# A minibinder against acylphosphatase

Our target is acylphosphatase: MSVRRYTFTVHGYVQGVFFRKYTQNSANALSISGFVRNLPNGNVGGEAEGSPDKLEEFRQKLEQGSDMSTVQKVEWDEIEARKEDEGQGYMKAMSSERFSIARSHR

Our starting binder is: SMLELYANYDKDEEFDPEEFINHAFEGMRALVERYYETESEEEKQKILDRREKRSKIIEKLFKRLSPEEKEIFLRKLKEVEKELKKKEKEYQ

Co-folded model of the target and the binder:
Amino acid sequence: MSVRRYTFTVHGYVQGVFFRKYTQNSANALSISGFVRNLPNGNVGGEAEGSPDKLEEFRQKLEQGSDMSTVQKVEWDEIEARKEDEGQGYMKAMSSERFSIARSHR
Amino acid sequence: SMLELYANYDKDEEFDPEEFINHAFEGMRALVERYYETESEEEKQKILDRREKRSKIIEKLFKRLSPEEKEIFLRKLKEVEKELKKKEKEYQ
């Protein structure tokens, strides 16, 4: 199964409502790698990489959102997949989480 | 799990009381609007289930608010309840 990669932006009332942790938990359950962060405009954005079937399930999780969030729109755009082993097995083994919560920018 | 996160909210840097107050009511408005805009009884039930779950979570998070924040929350709640009752008449 080929690996695909997407950039996503979640619009709505999605900050301060545990959305990033919900996203990380969803990604880990689906073996999705990537990251999520708060955006300065109040939205949430990131990148997701994995198998096509699991990515569609992940997209559905983004549409649902955390219990306290209100998701209005999910932008979902394919981008070029990163090389699988930029850090080889060592980088994968050093990360206990394949999907990270990145720092927000001001 | 999310239930453990809510239970241990004193140590969770993800929780922001001001964001909670501002977004709780926007979410409430949105769910009421979706309920009346959908025709599917199955989808209506999912919306009701989410509203009930949110209400329980809101009760838990409300306890984390300062006295001043609780006062603001209760004032906004009264305003939103009046607004939603008026809107419900419009959906009839």
């Amino acid at each position: 199964m080929s690996v695909r990669r997407y950039t996503f932006t979640v619009h709505g009332y999605v900050q301060g409502v545990f959305f990033r942790k919900y996203t990380q938990n969803s990604a880990n359950a689906l073996s999705i790698s990537g990251f999520v962060r708060n955006l300065p405009n109040g939205n949430v954005g990131g990148e997701a990489e994995g198998s096509p079937d699991k990515l569609e399930e992940f997209r559905q999780k983004l549409e649902q959102g955390s219990d306290m969030s209100t998701v209005q729109k999910v932008e979902w755009d394919e981008i070029e997949a990163r090389k699988e082993d930029e850090g080889q097995g060592y980088m994968k083994a050093m990360s206990s989480e394949r999907f990270s919560i990145a720092r927000s920018h001001r | 799990s999310m239930l453990e996160l809510y239970a241990n909210y004193d140590k969770d840097e993800e929780f922001d009381p001001e964001e909670f107050i501002n977004h709780a009511f926007e979410g409430m408005r949105a769910l009421v609007e979706r309920y009346y805009e959908t025709e599917s009884e199955e989808e209506k039930q999912k919306i009701l289930d989410r509203r009930e779950k949110r209400s329980k979570i809101i009760e838990k998070l409300f306890k984390r608010l300062s006295p001043e924040e609780k006062e603001i929350f209760l004032r906004k709640l009264k305003e939103v309840e009046k607004e939603l009752k008026k809107k419900e008449k419009e959906y009839q």

The structures and binding effects we discuss may be plausible, but all are computed and none is measured.

## The binder's helices against the target's loops

With the starting design as the baseline, our first mutant makes two swaps in the binder, Tyr6Gln and Phe20Val, and is predicted to destabilize the complex. In the baseline, Tyr6 on helix 1 rests against the target's Phe18, and Phe20 on helix 2 against the target's Met68. The mutant cannot be placed reliably, so we can only infer that removing both rings leaves those greasy side chains poorly covered.

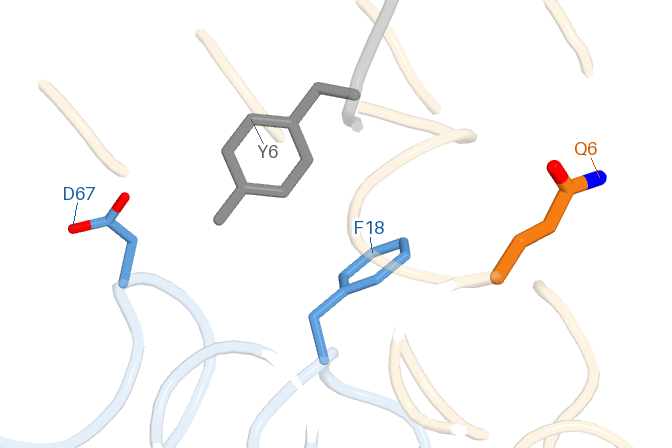
Tyr6Gln is laid onto the baseline pose near the target's Phe18 and Asp67, with the old side chain gray, the new one orange and target residues blue. Only one of the repeated predictions is pictured each time, with dashes for its possible hydrogen bonds; only those that persist from model to model count as bonds in the text.

On binder helix 3, Arg54Val with Ile57Trp is also predicted to destabilize the complex. Arg54 hydrogen-bonds to the backbone of the target's Asp67 and Met68, and Ile57 lies against both. Valine's side chain cannot make those bonds, and tryptophan may be too bulky, but we have no dependable structure to check.

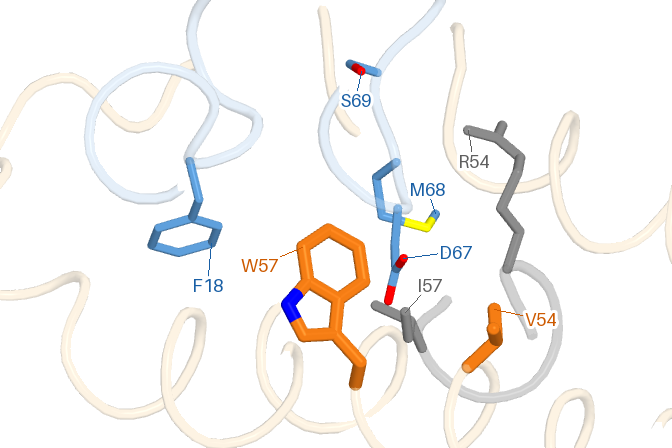
Arg54Val and Ile57Trp appear beside the target's Phe18, Asp67, Met68 and Ser69.

Pair His23Leu with Arg50Leu, and the modelled complex is again less stable. His23, on binder helix 2, touches the target's Tyr13 and Val17, while Arg50, on helix 3, hydrogen-bonds to the target backbone at Gln64, Ser66 and Ser69. The new pose is uncertain, though lost hydrogen bonding is a likely cost.

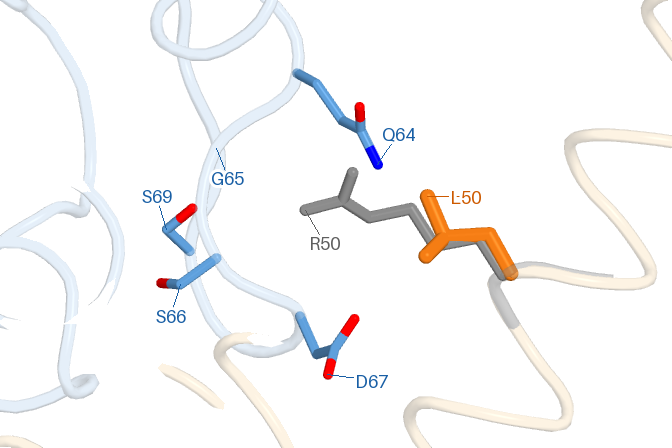
Arg50Leu is overlaid on the baseline pose along the target's Gln64 to Ser69.

Glu14Val and Asp16Tyr, in a binder loop, leave predicted stability about the same. Glu14 only grazes the target's Gly16, and Asp16 has no lasting partner, so perhaps there is little to lose. The mutant's placement is unresolved, and we keep the baseline.

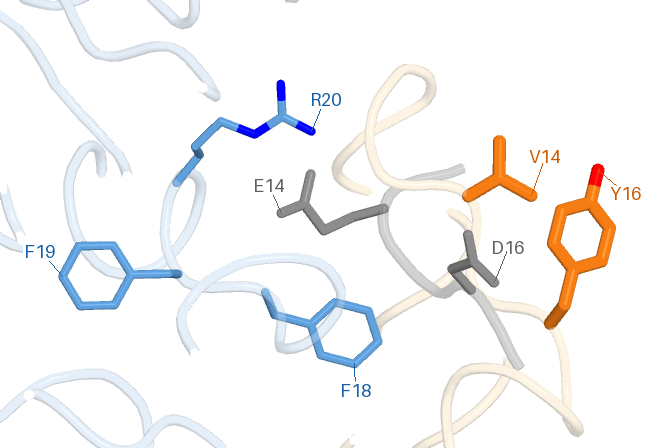
Glu14Val and Asp16Tyr are shown with the target's Phe18, Phe19 and Arg20.

Arg54Phe, on its own, destabilizes the predicted complex. A ring could in principle cover the target's Met68, as the arginine does, but it cannot donate hydrogen bonds. No trustworthy pose emerges, yet both this and the earlier valine fit the idea that position 54 needs to bond to the target backbone.

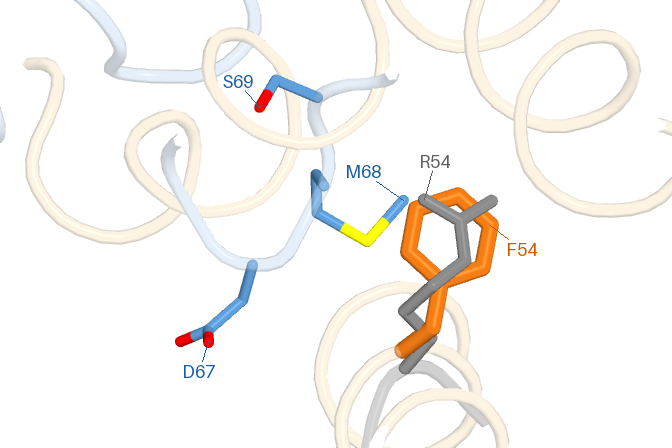
Arg54Phe is superimposed on the baseline pose by the target's Asp67, Met68 and Ser69.

## Along the target's Gln64 to Val71

Arg34Ser, on binder helix 2, makes little difference to predicted stability, and we leave it behind. The arginine's hydrogen bond to the target's Val71 backbone disappears, as does the bond from binder Arg50 to target Gln64. Meanwhile, the binder's Tyr6 and Glu14 pick up the target's Asp67 and Arg20, respectively, which may compensate.

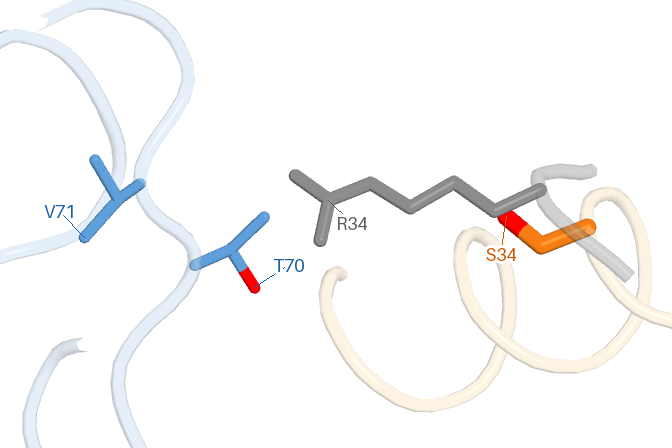
Arg34Ser sits next to the target's Thr70 and Val71.

Lys53Arg, on binder helix 3, is predicted to stabilize the complex greatly. Both side chains lie against the target's Asp67 and form a salt bridge with it. Elsewhere, binder Leu61 meets target Phe18, while binder Leu5 and Tyr6 let go of that ring, and Leu5 also leaves target Lys21. Arginine's broad, flat charged group may suit the carboxylate better, although the contacts alone don't explain so large a gain. This mutant becomes the baseline.

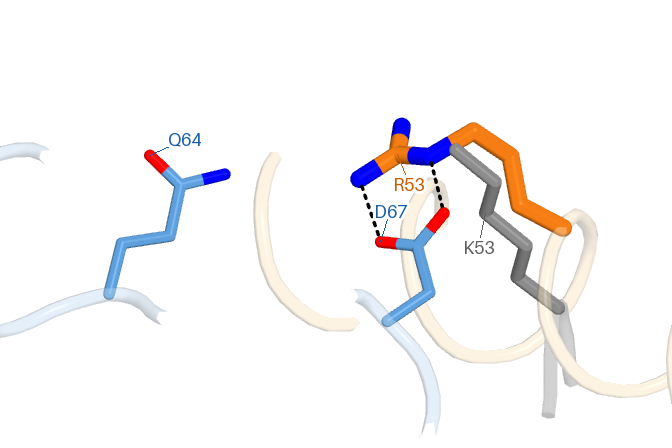
Lys53Arg is drawn with the target's Gln64 and Asp67.

Now take His23Leu with Arg50Lys: the computed complex is strongly destabilized. In this baseline, binder Arg50 bonds to the target backbone at Gln64, Ser66, Asp67 and Ser69, and also forms a salt bridge with Asp67. Lysine keeps the charge but probably cannot span that network. We have no reliable pose, and His23Leu may share the cost.

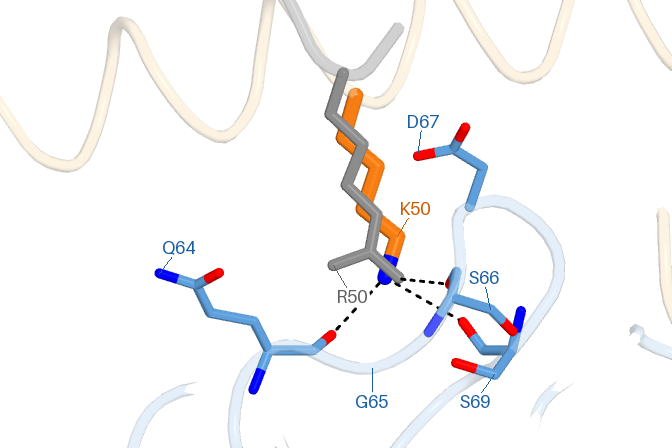
Arg50Lys faces the target's Gln64 to Ser69.

Arg50Ala alone is predicted to destabilize the complex severely. Here we isolate position 50. The mutant has no well-defined placement, but a methyl group offers neither hydrogen bonds nor charge, which suggests that the arginine anchors the binder to this target loop.

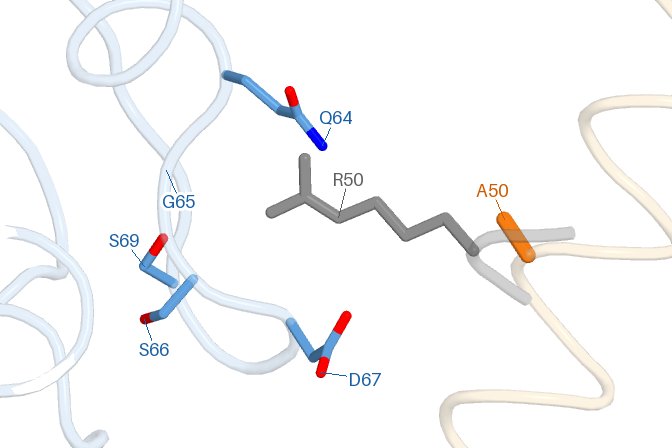
Arg50Ala is shown against the target's Gln64 to Ser69.

Combining Glu14Pro with Arg50Lys destabilizes the modelled complex. Lys50 still touches the target's Asp67 and bonds to the Ser69 backbone, but the other backbone bonds and the salt bridge are gone. Pro14 gives up the glutamate's contact with target Phe18, and the binder shifts, gaining contacts along helix 1 while its His23 leaves target Tyr13. Positive charge alone seems insufficient at position 50.

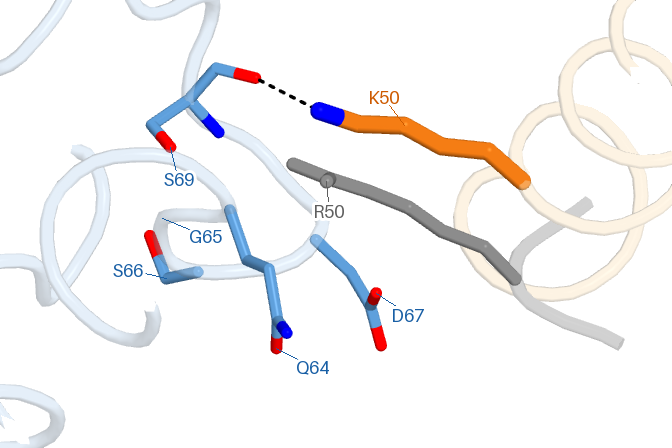
Arg50Lys appears with the target's Gln64, Ser66, Asp67 and Ser69.

For Gly27Leu with Arg50Gln, the prediction is a large destabilization. Gly27, on binder helix 2, only brushes the target's Thr70, whereas leucine reaches its Met68 in a shifted pose. Gln50 holds nothing consistently, binder Arg53 no longer leans on target Asp67, and binder Glu26 leaves target Tyr13. The added packing, including some from helix 1, apparently cannot repay those losses.

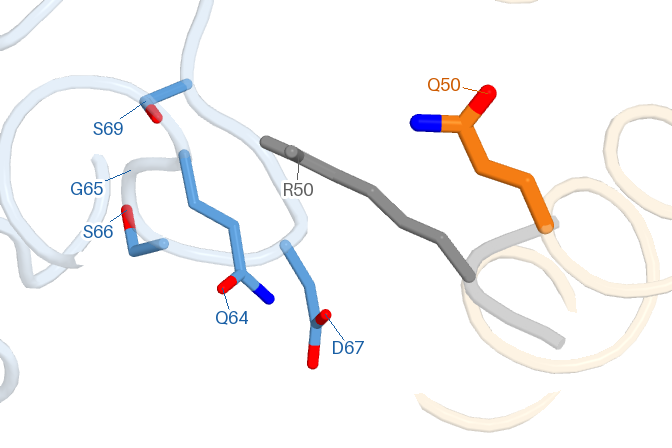
Arg50Gln lies alongside the target's Gln64 to Ser69.

## Around the target's Tyr13

With Glu26His, on binder helix 2, predicted stability is essentially unchanged. Histidine rests on the target's Tyr13, as glutamate does. The binder's Tyr6 and Tyr9 gain contact with target Phe18, to no evident benefit, and the baseline stays.

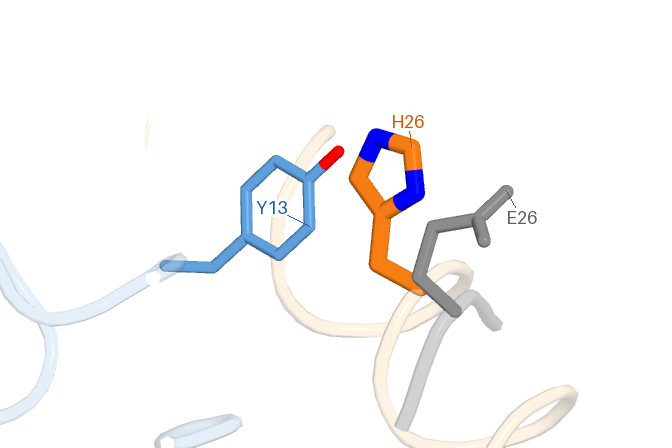
Glu26His is shown beside the target's Tyr13.

Glu14Pro and Glu26His together are predicted to stabilize the complex. His26 stays on target Tyr13, and Pro14 makes no lasting contact. The binder repositions so that its Tyr6 touches the target's Val17 and Phe18 and hydrogen-bonds to the Val17 backbone, while its Leu61 leaves Phe18. Since Glu26His alone is neutral, proline seems to matter, perhaps by stiffening the binder loop, though it may need the histidine. We carry both swaps forward.

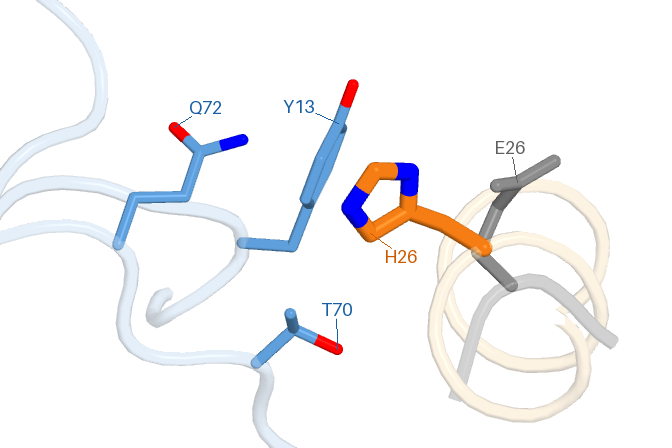
Glu26His is drawn among the target's Tyr13, Thr70 and Gln72.

Leu5Tyr plus His23Tyr sharply destabilizes the predicted complex. In the baseline, Leu5 on binder helix 1 contacts the target's Phe18 and Lys21. His23 nestles against the target's Tyr13 and Val17, and now bonds to its Gln15 backbone too. The larger tyrosines may crowd these sites, but we have no credible pose and cannot separate their effects.

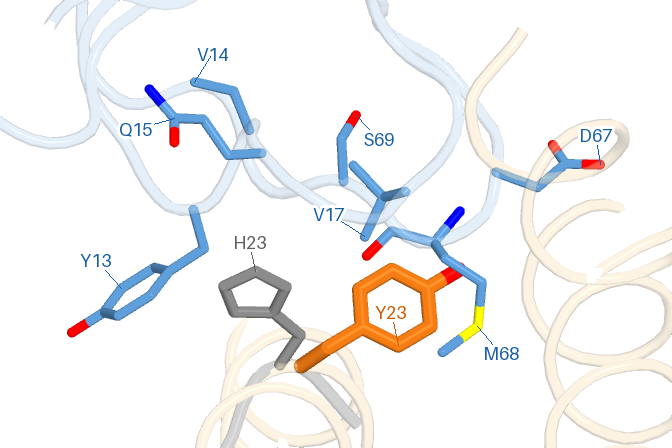
His23Tyr is laid onto the baseline pose near the target's Tyr13, Gln15, Val17 and Met68.

What about His23Leu by itself? It is predicted to destabilize the complex. Leucine preserves the packing against the target's Tyr13 and Val17, and binder Met2 even gains target Phe18, but the hydrogen bond to the target's Gln15 backbone is lost. We can infer that histidine suits this spot because it both fits and bonds.

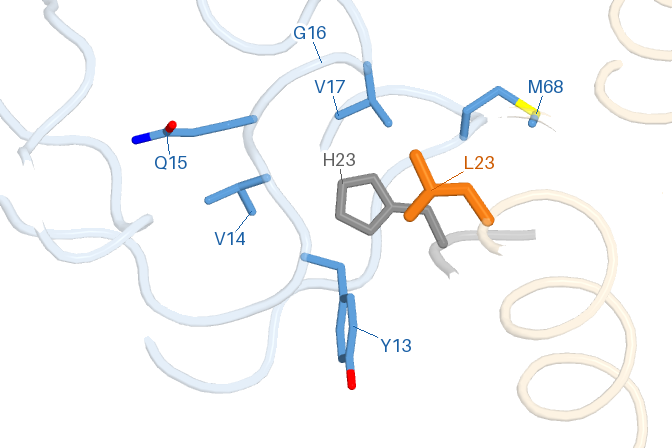
His23Leu appears with the target's Tyr13 to Val17 and Met68.

## Along the target's Gln15 to Phe18

Glu19Met with Lys60Leu stabilizes the computed complex. On binder helix 2, Glu19 only skims the target's Gln15 and Gly16, whereas methionine settles against Gln15. Position 60, on helix 3, has no regular target partner before or after. Better packing by the flexible, nonpolar methionine is a reasonable guess, but neither swap is tested alone. Both join the baseline.

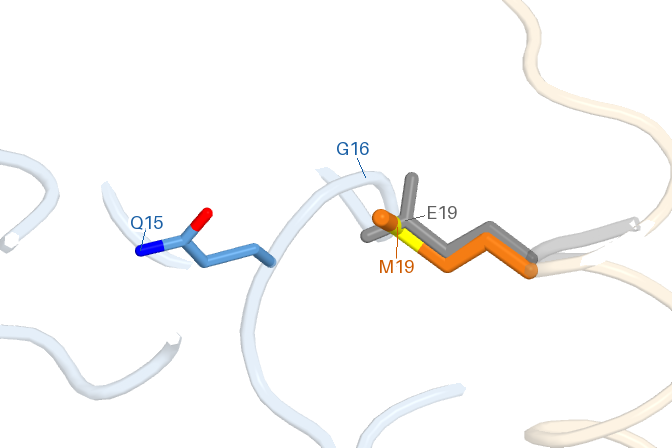
Glu19Met sits by the target's Gln15 and Gly16.

Leu5Phe together with Tyr9His is expected to destabilize the complex. Phe5 keeps the leucine's contacts with the target's Phe18 and Lys21. In the binder loop, however, Tyr9 bonds to the target's Gly16 backbone and leans on Phe18, and the shorter histidine does neither. Binder Met2 also loses target Tyr22, and binder Tyr6 loses target Val17. These losses probably outweigh a new bond from binder Arg54 to the target's Met68 backbone, though either swap could be responsible.

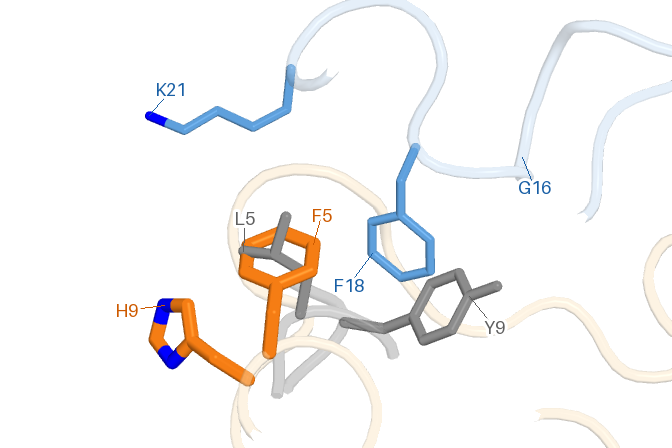
Leu5Phe and Tyr9His are shown with the target's Gly16, Phe18 and Lys21.

## The whole interface

The best design of the series carries Glu14Pro, Glu19Met, Glu26His, Lys53Arg and Lys60Leu, and is predicted to form a far more stable complex than the starting binder.

Here is its sequence: SMLELYANYDKDEPFDPEMFINHAFHGMRALVERYYETESEEEKQKILDRRERRSKIIELLFKRLSPEEKEIFLRKLKEVEKELKKKEKEYQ

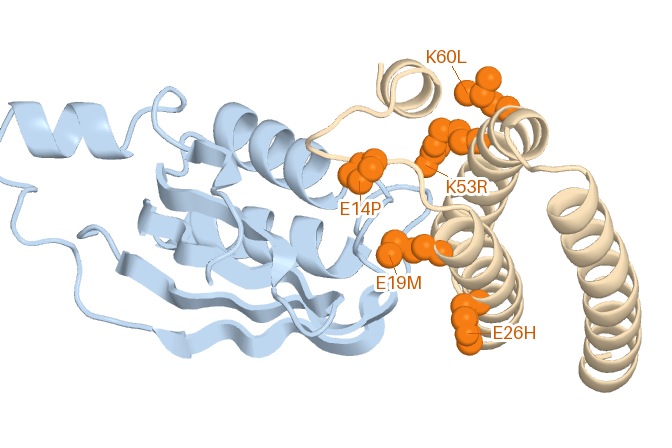
The final complex has the target in pale blue and the binder in pale orange, with side chains that differ from the start as orange spheres.

So what does this target want? Along its Gln64 to Ser69 stretch, the predictions favor arginines from the binder: Arg50 and Arg54 to hydrogen-bond with the backbone, and Arg53, in preference to lysine, to pair with Asp67. Beside them, the binder's hydrophobic Phe20, Ile57 and Ile58 cover the target's Met68, although no single swap tests their roles.

Along the target's Tyr13 to Phe18, the predictions favor binder rings that both pack and hydrogen-bond, namely Tyr6, Tyr9 and His23. The binder's Glu13, never varied, also bonds to that backbone and forms a salt bridge with target Arg20. In the binder, Pro14 with His26, and Met19 with Leu60, are favored as pairs.

The predictions argue against replacing the binder's Arg50, even with lysine, against putting larger tyrosines at positions 5 and 23 together, and against shrinking the aromatics at 6 and 20 together. Above all, at positions 23, 50 and 54, they disfavor trading a side chain that bonds to the target backbone for a purely greasy one.